# Mutating a nanobody against the putative N-acetyltransferase YjaB

The target is the putative N-acetyltransferase YjaB from Oscillospiraceae: MIKPYTPDCQDRVMAIWLESTVQGHPFLPRAYWEKNFPVVRDQYLPSAETTLYVEDGKILGFLSLIDGTFIGALFVDPAHQGKGVGRALVEDAKGRYPQLTLAVYAQNTGAIGFYQRMGFQVVTEQPNEDSGLPELLMAWQREN

The starting binder is a nanobody, numbered sequentially along its chain: EVQLVESGGGLVQAGGSLRLSCVASGIDIEYSRLAWYRQPPGNERDWVATILGVFTDYADSVKGRFTVSRDNAKNTLYLQMNSLEPEDTATYYCWDKRKFIWGQGTLVTVSS

Modelled complex:
């Protein structure tokens, strides 16, 4: 079931974010993500439009939209990956907005493959402003 | 040190136009995710427009009237505001999402 985020979910969402982002980015050290944890918790998450995937009272994943319809975060609890949680969250966002965009590290081939199966197309590649590593800009638009 | 400095605000009559500038230092705006926000008097900051690479996106309230762009040679972000309405009165900020850095803001006042 897809539900809106509420602040009482913060600890669980932050746990999913940290473990999933570390798993999806083996080319960056865990310490990189731990350094960013307070900024994500205190600034990013409160300012985003976040939806949750909930099953049997447990949050299994979340999607955050920021600065319009940009997917700033899509993360699934590592123990529950491969169950269609990510697809459900993205399909929910597609139902709400006529276009979605995102950036993903070029080395995160699993995420690239997932978004391509979800109908996103690679638009361009550029260095990430913070890490310097290559990232892909991807977009999806609803057909008329 | 990363800094964003807005300018170009002022008083304008309804129906008029202004162009805001945000000069960046310490970052390369070509590869930055940059946005314009505005804070109407006594209200929260509202998202206005975003540019990342070739992507641009706009709040519904400004679509067709506002255009975000950048000049990479000058390391400057622009917001062209046309057909201004009194409801556009606000302090306008540029923001670098990844660095979590705000400019100091520039005030736009639209009179009827």
């Amino acid at each position: 079931m897809i539900k809106p985020y509420t602040p009482d979910c913060q600890d669980r969402v932050m746990a999913i974010w940290l473990e999933s982002t570390v798993q999806g980015h083996p080319f960056l050290p865990r310490a990189y993500w731990e350094k960013n944890f307070p900024v994500v918790r205190d600034q990013y998450l409160p300012s985003a439009e976040t939806t949750l995937y909930v099953e049997d009272g447990k949050i299994l994943g979340f999607l955050s939209l920021i600065d319009g319809t940009f997917i700033g975060a899509l993360f699934v609890d590592p123990a529950h990956q491969g169950k269609g949680v990510g697809r459900a969250l993205v399909e929910d966002a597609k139902g709400r907005y006529p276009q979605l965009t995102l950036a993903v590290y070029a080395q995160n081939t699993g995420a690239i493959g997932f978004y391509q199966r979800m109908g996103f197309q690679v638009v361009t590649e550029q260095p990430n402003e913070d890490s310097g590593l290559p990232e892909l800009l991807m977009a999806w638009q609803r057909e008329n | 040190e990363v800094q964003l400095v807005e300018s170009g605000g002022g008083l304008v009559q309804a129906g008029g136009s202004l162009r805001l500038s945000c000069v960046a230092s310490g970052i390369d705006i070509e590869y930055s995710r940059l946005a314009w926000y505005r804070q109407p008097p006594g209200n929260e900051r509202d998202w206005v427009a975003t540019i990342l690479g070739v992507f641009t996106d706009y709040a519904d309230s400004v679509k067709g009237r506002f255009t975000v762009s950048r000049d990479n040679a000058k390391n400057t972000l622009y917001l062209q505001m046309n057909s201004l309405e009194p409801e556009d009165t606000a302090t306008y900020y540029c923001w670098d999402k990844r660095k979590f850095i705000w400019g100091q803001g520039t005030l736009v006042t639209v009179s009827s």

All structures and outcomes here are computed rather than measured, so read each effect on binding as a prediction.

Step 1. Binding after G53P/D96E is predicted to be worse than that of the starting sequence, which remains the working design. Binder G53, in CDR2, only grazes target Q126 and L137, while binder D96, in CDR3, lies near the like-charged target E129. The variant has no reliable pose to inspect. Proline may restrict the loop backbone, and the longer glutamate may bring the negative charges closer, but their effects cannot be separated.

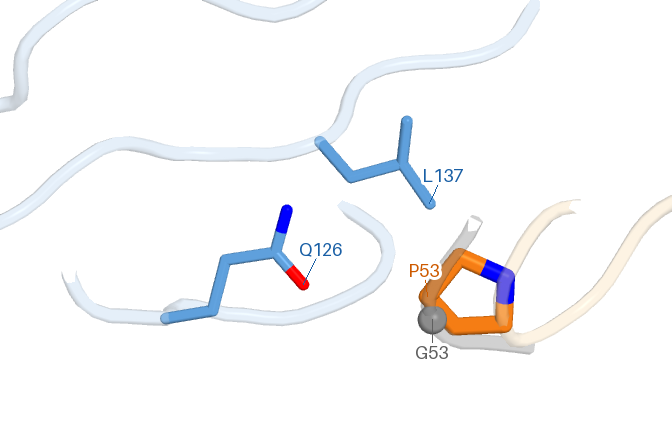
G53P is shown near target Q126 and L137, with the old side chain gray, the new one orange and the target's residues blue. In every panel, a dashed line is a polar contact in that particular model; the text goes by what most predictions agree on, which may be fewer bonds.

Step 2. V54Y, in CDR2, has a neutral predicted influence on binding and is not kept. The valine just brushes target V123, and the tyrosine finds no stable partner, suggesting that extra bulk here has little to rest against. Elsewhere, binder T50 stops packing against target D67, and binder K99 loses its salt bridge to target D130, at no evident net cost.

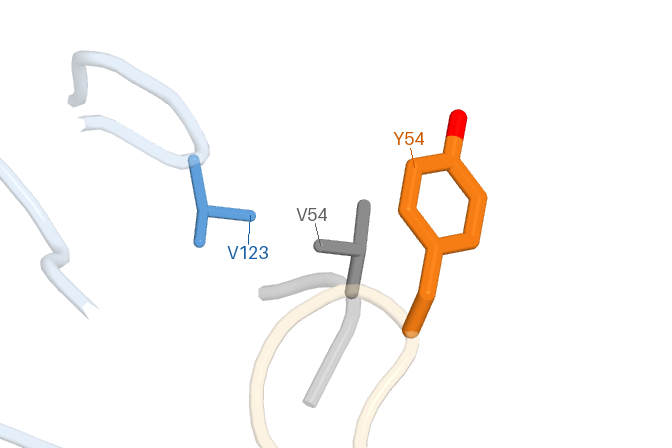
V54Y is shown beside target V123.

Step 3. Upon K99N, the complex is expected to form less readily, so lysine stays. In the working design, this CDR3 residue lies against target E129 and forms a salt bridge with target D130. Asparagine is shorter and uncharged, and the variant cannot be placed with confidence. A reasonable inference is that this acidic target loop prefers a long, positive side chain.

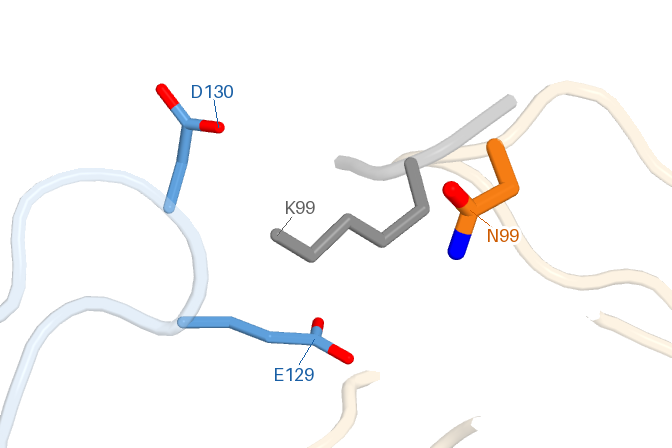
K99N is shown with target E129 and D130.

Step 4. Predicted binding after E30Q is on par with that of the working design, which is unchanged. Glutamate and glutamine alike make only glancing contact with target Q126 from this CDR1 position. Removing the charge probably matters little because the residue sits at the edge of the interface.

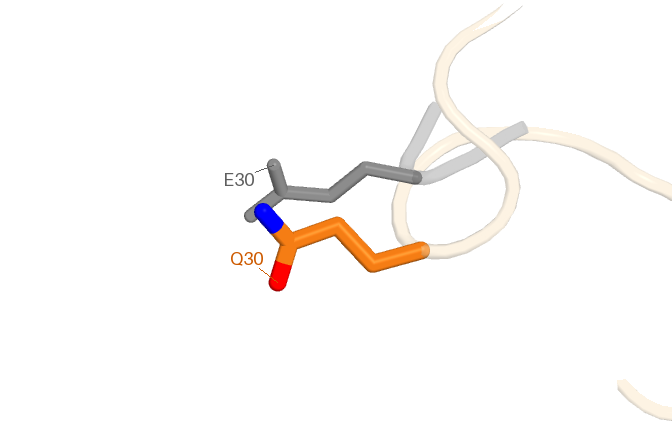
E30Q is shown with no target residue near enough to be drawn.

Step 5. S32E/K99Y is predicted to strongly disfavor binding and is dropped. Binder S32, in CDR1, hydrogen bonds to target E129, and binder K99 pairs with the adjacent target D130. No dependable pose emerges for the variant. Adding an acid while removing a base could make the binder repel this loop, although neither mutation can be blamed alone.

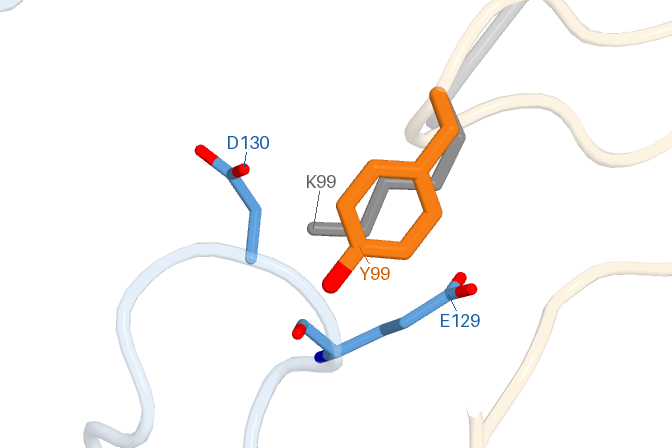
K99Y is shown near target E129 and D130, with the variant laid onto the earlier design's pose.

Step 6. Upon L52F/F55Y, the modeled complex forms about as readily, and the pair is not adopted. At binder position 52, phenylalanine keeps leucine's contacts with target F70 and L137 and also reaches A103. At binder position 55, tyrosine still rests on target T101, V123, L137 and A139 but leaves M138. These largely nonpolar strands appear to tolerate larger CDR2 side chains without rewarding them.

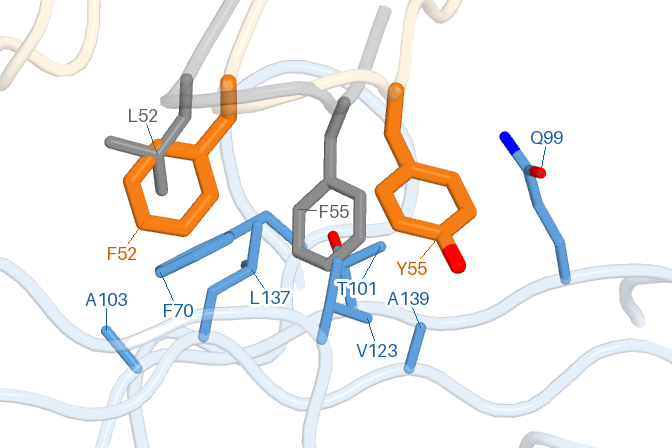
L52F/F55Y is shown among target F70, T101, A103, V123, L137 and A139.

Step 7. Computed binding after D57E roughly matches that of the working design, so aspartate stays. Either acid at this CDR2 position hydrogen bonds to the backbone and side chain of target T69, and glutamate adds packing against target G68 and T69. That gain may be offset elsewhere, as binder T50 loses its packing against target D67 and binder K99 its salt bridge to target D130.

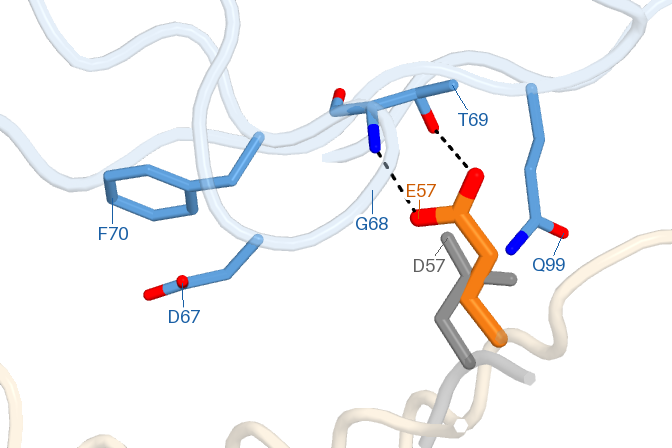
D57E is shown with target D67, G68, T69, F70 and Q99.

Step 8. R33V/L52M heavily disfavors binding in the prediction and is set aside. Binder R33, in CDR1, and binder L52 both lean on target F70, with L52 also touching target L137. The variant's placement is uncertain. Valine may be too short to reach the aromatic ring, and flexible methionine may fit less snugly than leucine, so either could contribute.

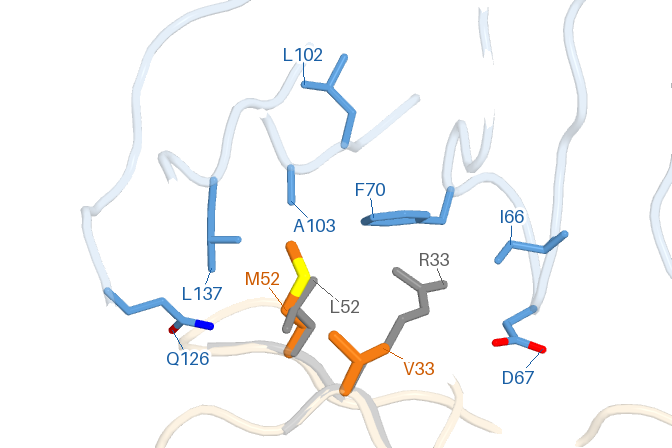
R33V/L52M is laid onto the earlier design's pose, near target I66, D67, F70 and L137.

Step 9. Upon Y31T/D96T, the complex is predicted to form less readily, and the working design stands. Binder Y31, in CDR1, lies against target Q126 and P127, and its backbone hydrogen bonds to Q126. D96T removes a negative charge near target E129, which might seem helpful. Losing the tyrosine ring could outweigh that relief, or the aspartate could help shape CDR3; without a trustworthy pose, the contacts cannot decide.

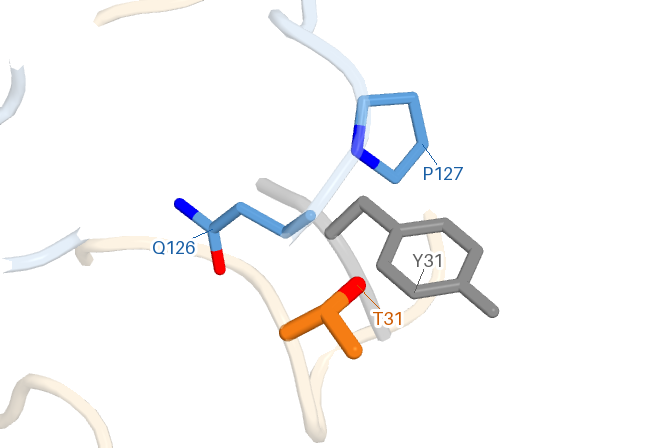
Y31T is shown beside target Q126 and P127.

Step 10. Binding after Y31I/K99Y is expected to be worse than that of the working design, and neither mutation is kept. Isoleucine replaces the binder ring that covers target Q126 and P127, while tyrosine removes the charge that pairs with target D130. The new contacts cannot be read reliably. The outcome fits the charge preference inferred in step 3, though Y31I may share responsibility.

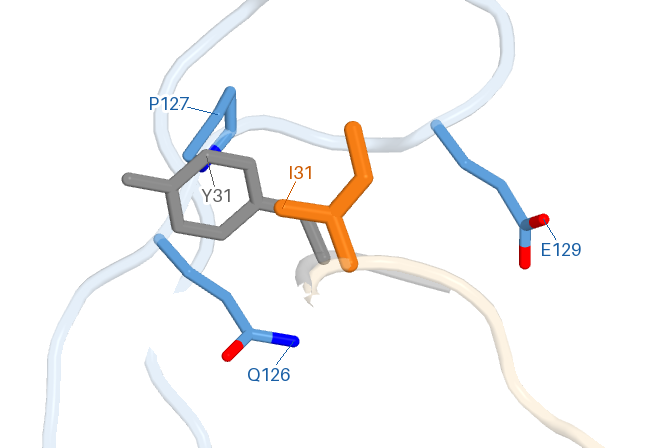
Y31I is shown with target Q126, P127 and E129.

Step 11. L52S/F100N is computed to disfavor binding greatly and is discarded. Binder L52 sits against target F70 and L137, while binder F100, in CDR3, meets target V39, Q43 and Y44. Both mutations replace a hydrophobic side chain with a smaller polar one. The variant settles into no convincing pose, plausibly because it buries less nonpolar surface.

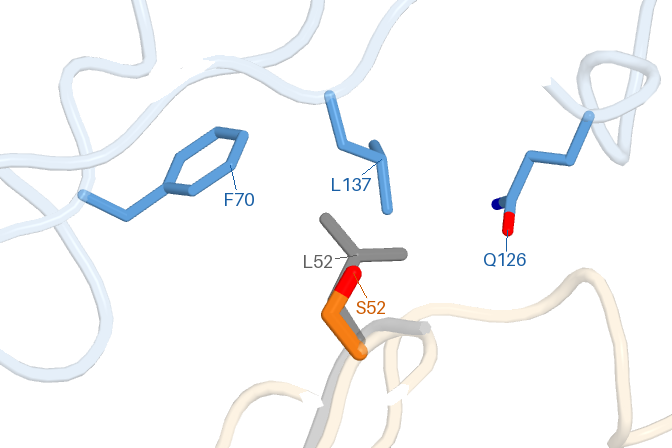
L52S is shown near target F70, Q126 and L137, with the variant laid onto the earlier design's pose.

Step 12. Upon G53N/F55L, the complex is predicted to form far more readily, and this variant becomes the working design. Where glycine hardly reaches the target, binder N53 packs against target T124 and L137 and hydrogen bonds to Q126. Binder L55 keeps target T101, V123 and L137 while giving up M138 and A139. Elsewhere, binder R33 gains contact with target I66, and binder W47 and D57 gain hydrogen bonds to the target's D67 backbone and Q99, respectively. Binder R98 loses its salt bridge to target E135, and binder K99 its contacts with target E129 and D130. The new amide pairing with Q126 is an attractive explanation, but neither mutation is tested alone.

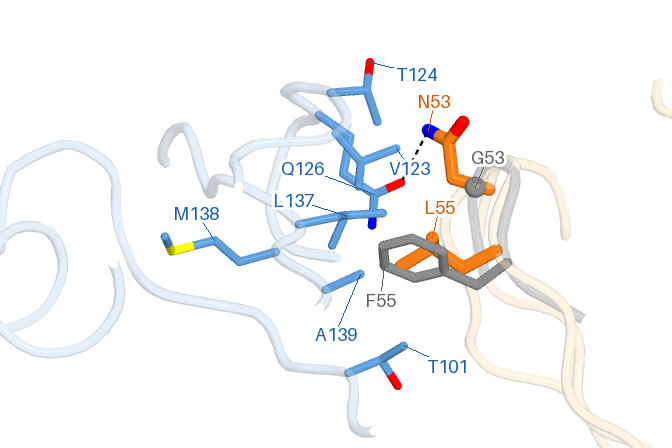
G53N/F55L is shown among target T101, V123, T124, Q126, L137, M138 and A139.

Step 13. Predicted binding after R33K/D57G is far worse than that of the working design, which is retained. Binder R33 contacts target I66 and F70 and forms a salt bridge with D67, while binder D57 hydrogen bonds to target T69 and Q99. Lysine keeps the charge but lacks arginine's broad, flat tip, and glycine has no side chain to offer. With no credible pose, either loss could be responsible.

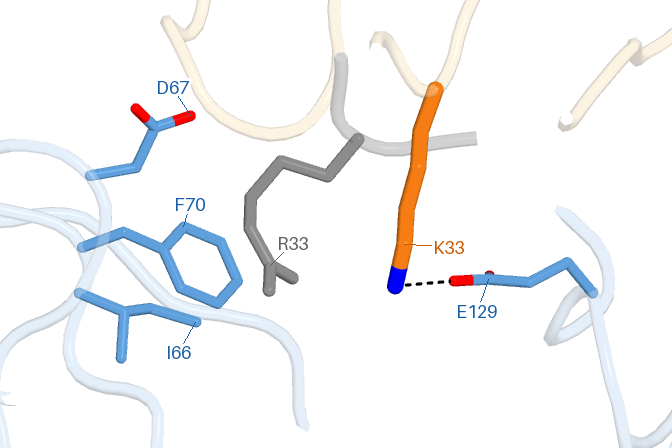
R33K is shown with target I66, D67, F70 and E129.

Step 14. L52H/K97L is predicted to favor binding and is carried forward. Binder H52 preserves the packing against target F70 and L137 and adds a hydrogen bond to Q126. Binder L97, in CDR3, gives up lysine's hydrogen bond to target S47 but keeps Y44 and I66 and reaches F70. Nearby contacts rearrange, and binder R98 regains its salt bridge to target E135. Histidine seems suited to a partly polar site, and leucine to a nonpolar one, though their shares of the gain are unknown.

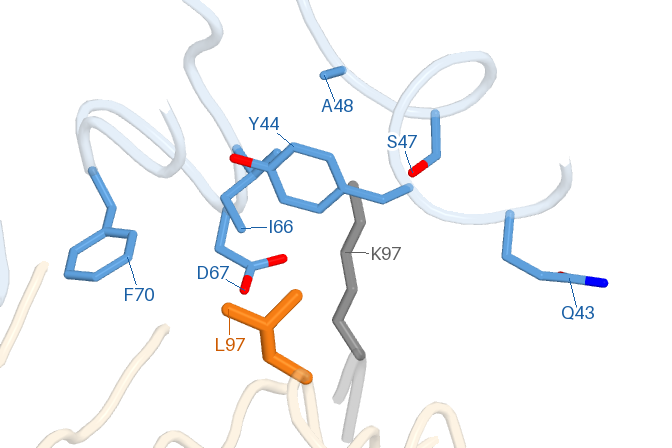
K97L is shown among target Q43, Y44, S47, I66 and F70.

Step 15. Upon K99R, the complex is expected to form more readily, and arginine joins the working design. Going into this step, binder K99 is again modeled against target E129 with a salt bridge to D130; arginine instead forms its salt bridge with E129. Among other shifts, a hydrogen bond to target Q99 now comes from the binder's T56 backbone rather than D57. This lone mutation earns the credit, perhaps because arginine keeps the positive charge while offering a better geometry for pairing with a carboxylate.

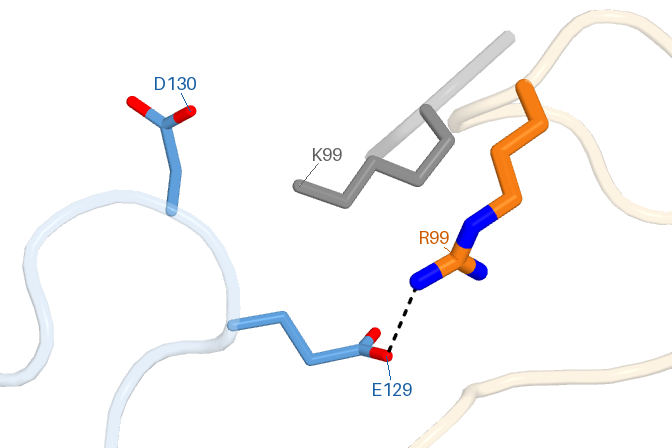
K99R is shown beside target E129 and D130.

Step 16. Binding after L55G/D57T is predicted to fall far below that of the working design, so both mutations are rejected. Glycine removes the binder side chain that covers target T101, V123 and L137. Threonine, branched and neutral, may not reproduce aspartate's hydrogen bonds to target T69. The variant's pose is unresolved, so both explanations are tentative.

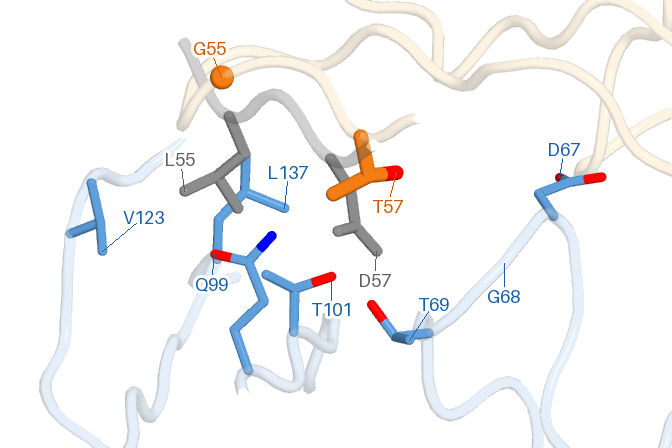
L55G/D57T is shown with target T69, Q99, T101, V123 and L137.

The best design overall carries L52H/G53N/F55L/K97L/K99R. It has a confidently modeled interface and is predicted to bind far better than the start.

Its sequence is: EVQLVESGGGLVQAGGSLRLSCVASGIDIEYSRLAWYRQPPGNERDWVATIHNVLTDYADSVKGRFTVSRDNAKNTLYLQMNSLEPEDTATYYCWDLRRFIWGQGTLVTVSS

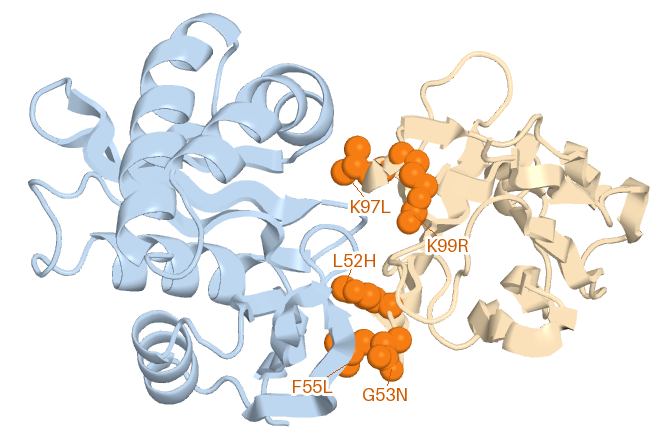
The whole final complex is shown with the target pale blue, the binder pale orange and the side chains that differ from the start as orange spheres.

Against this target, the predictions favor a CDR2 that combines packing with hydrogen bonding. Binder H52 and N53 rest on target L137 while bonding to Q126, binder L55 supplies a hydrophobic side chain for the strands, and an acid at binder position 57 engages target T69. In CDR3, they favor leucine at 97 against target Y44 and I66, and a positive residue at 99, preferably arginine, beside target E129 and D130. The best design also retains binder Y31 against target Q126 and P127, S32 at target E129, R33 at target D67 and F70, and F100 at target Q43.

The predictions argue most directly against removing the charge at binder position 99. From paired mutations only, they also discourage proline at 53, an acid at 32, replacing Y31, R33 or D96, losing the acid at 57, and cutting down to small side chains at 52, 55 or 100.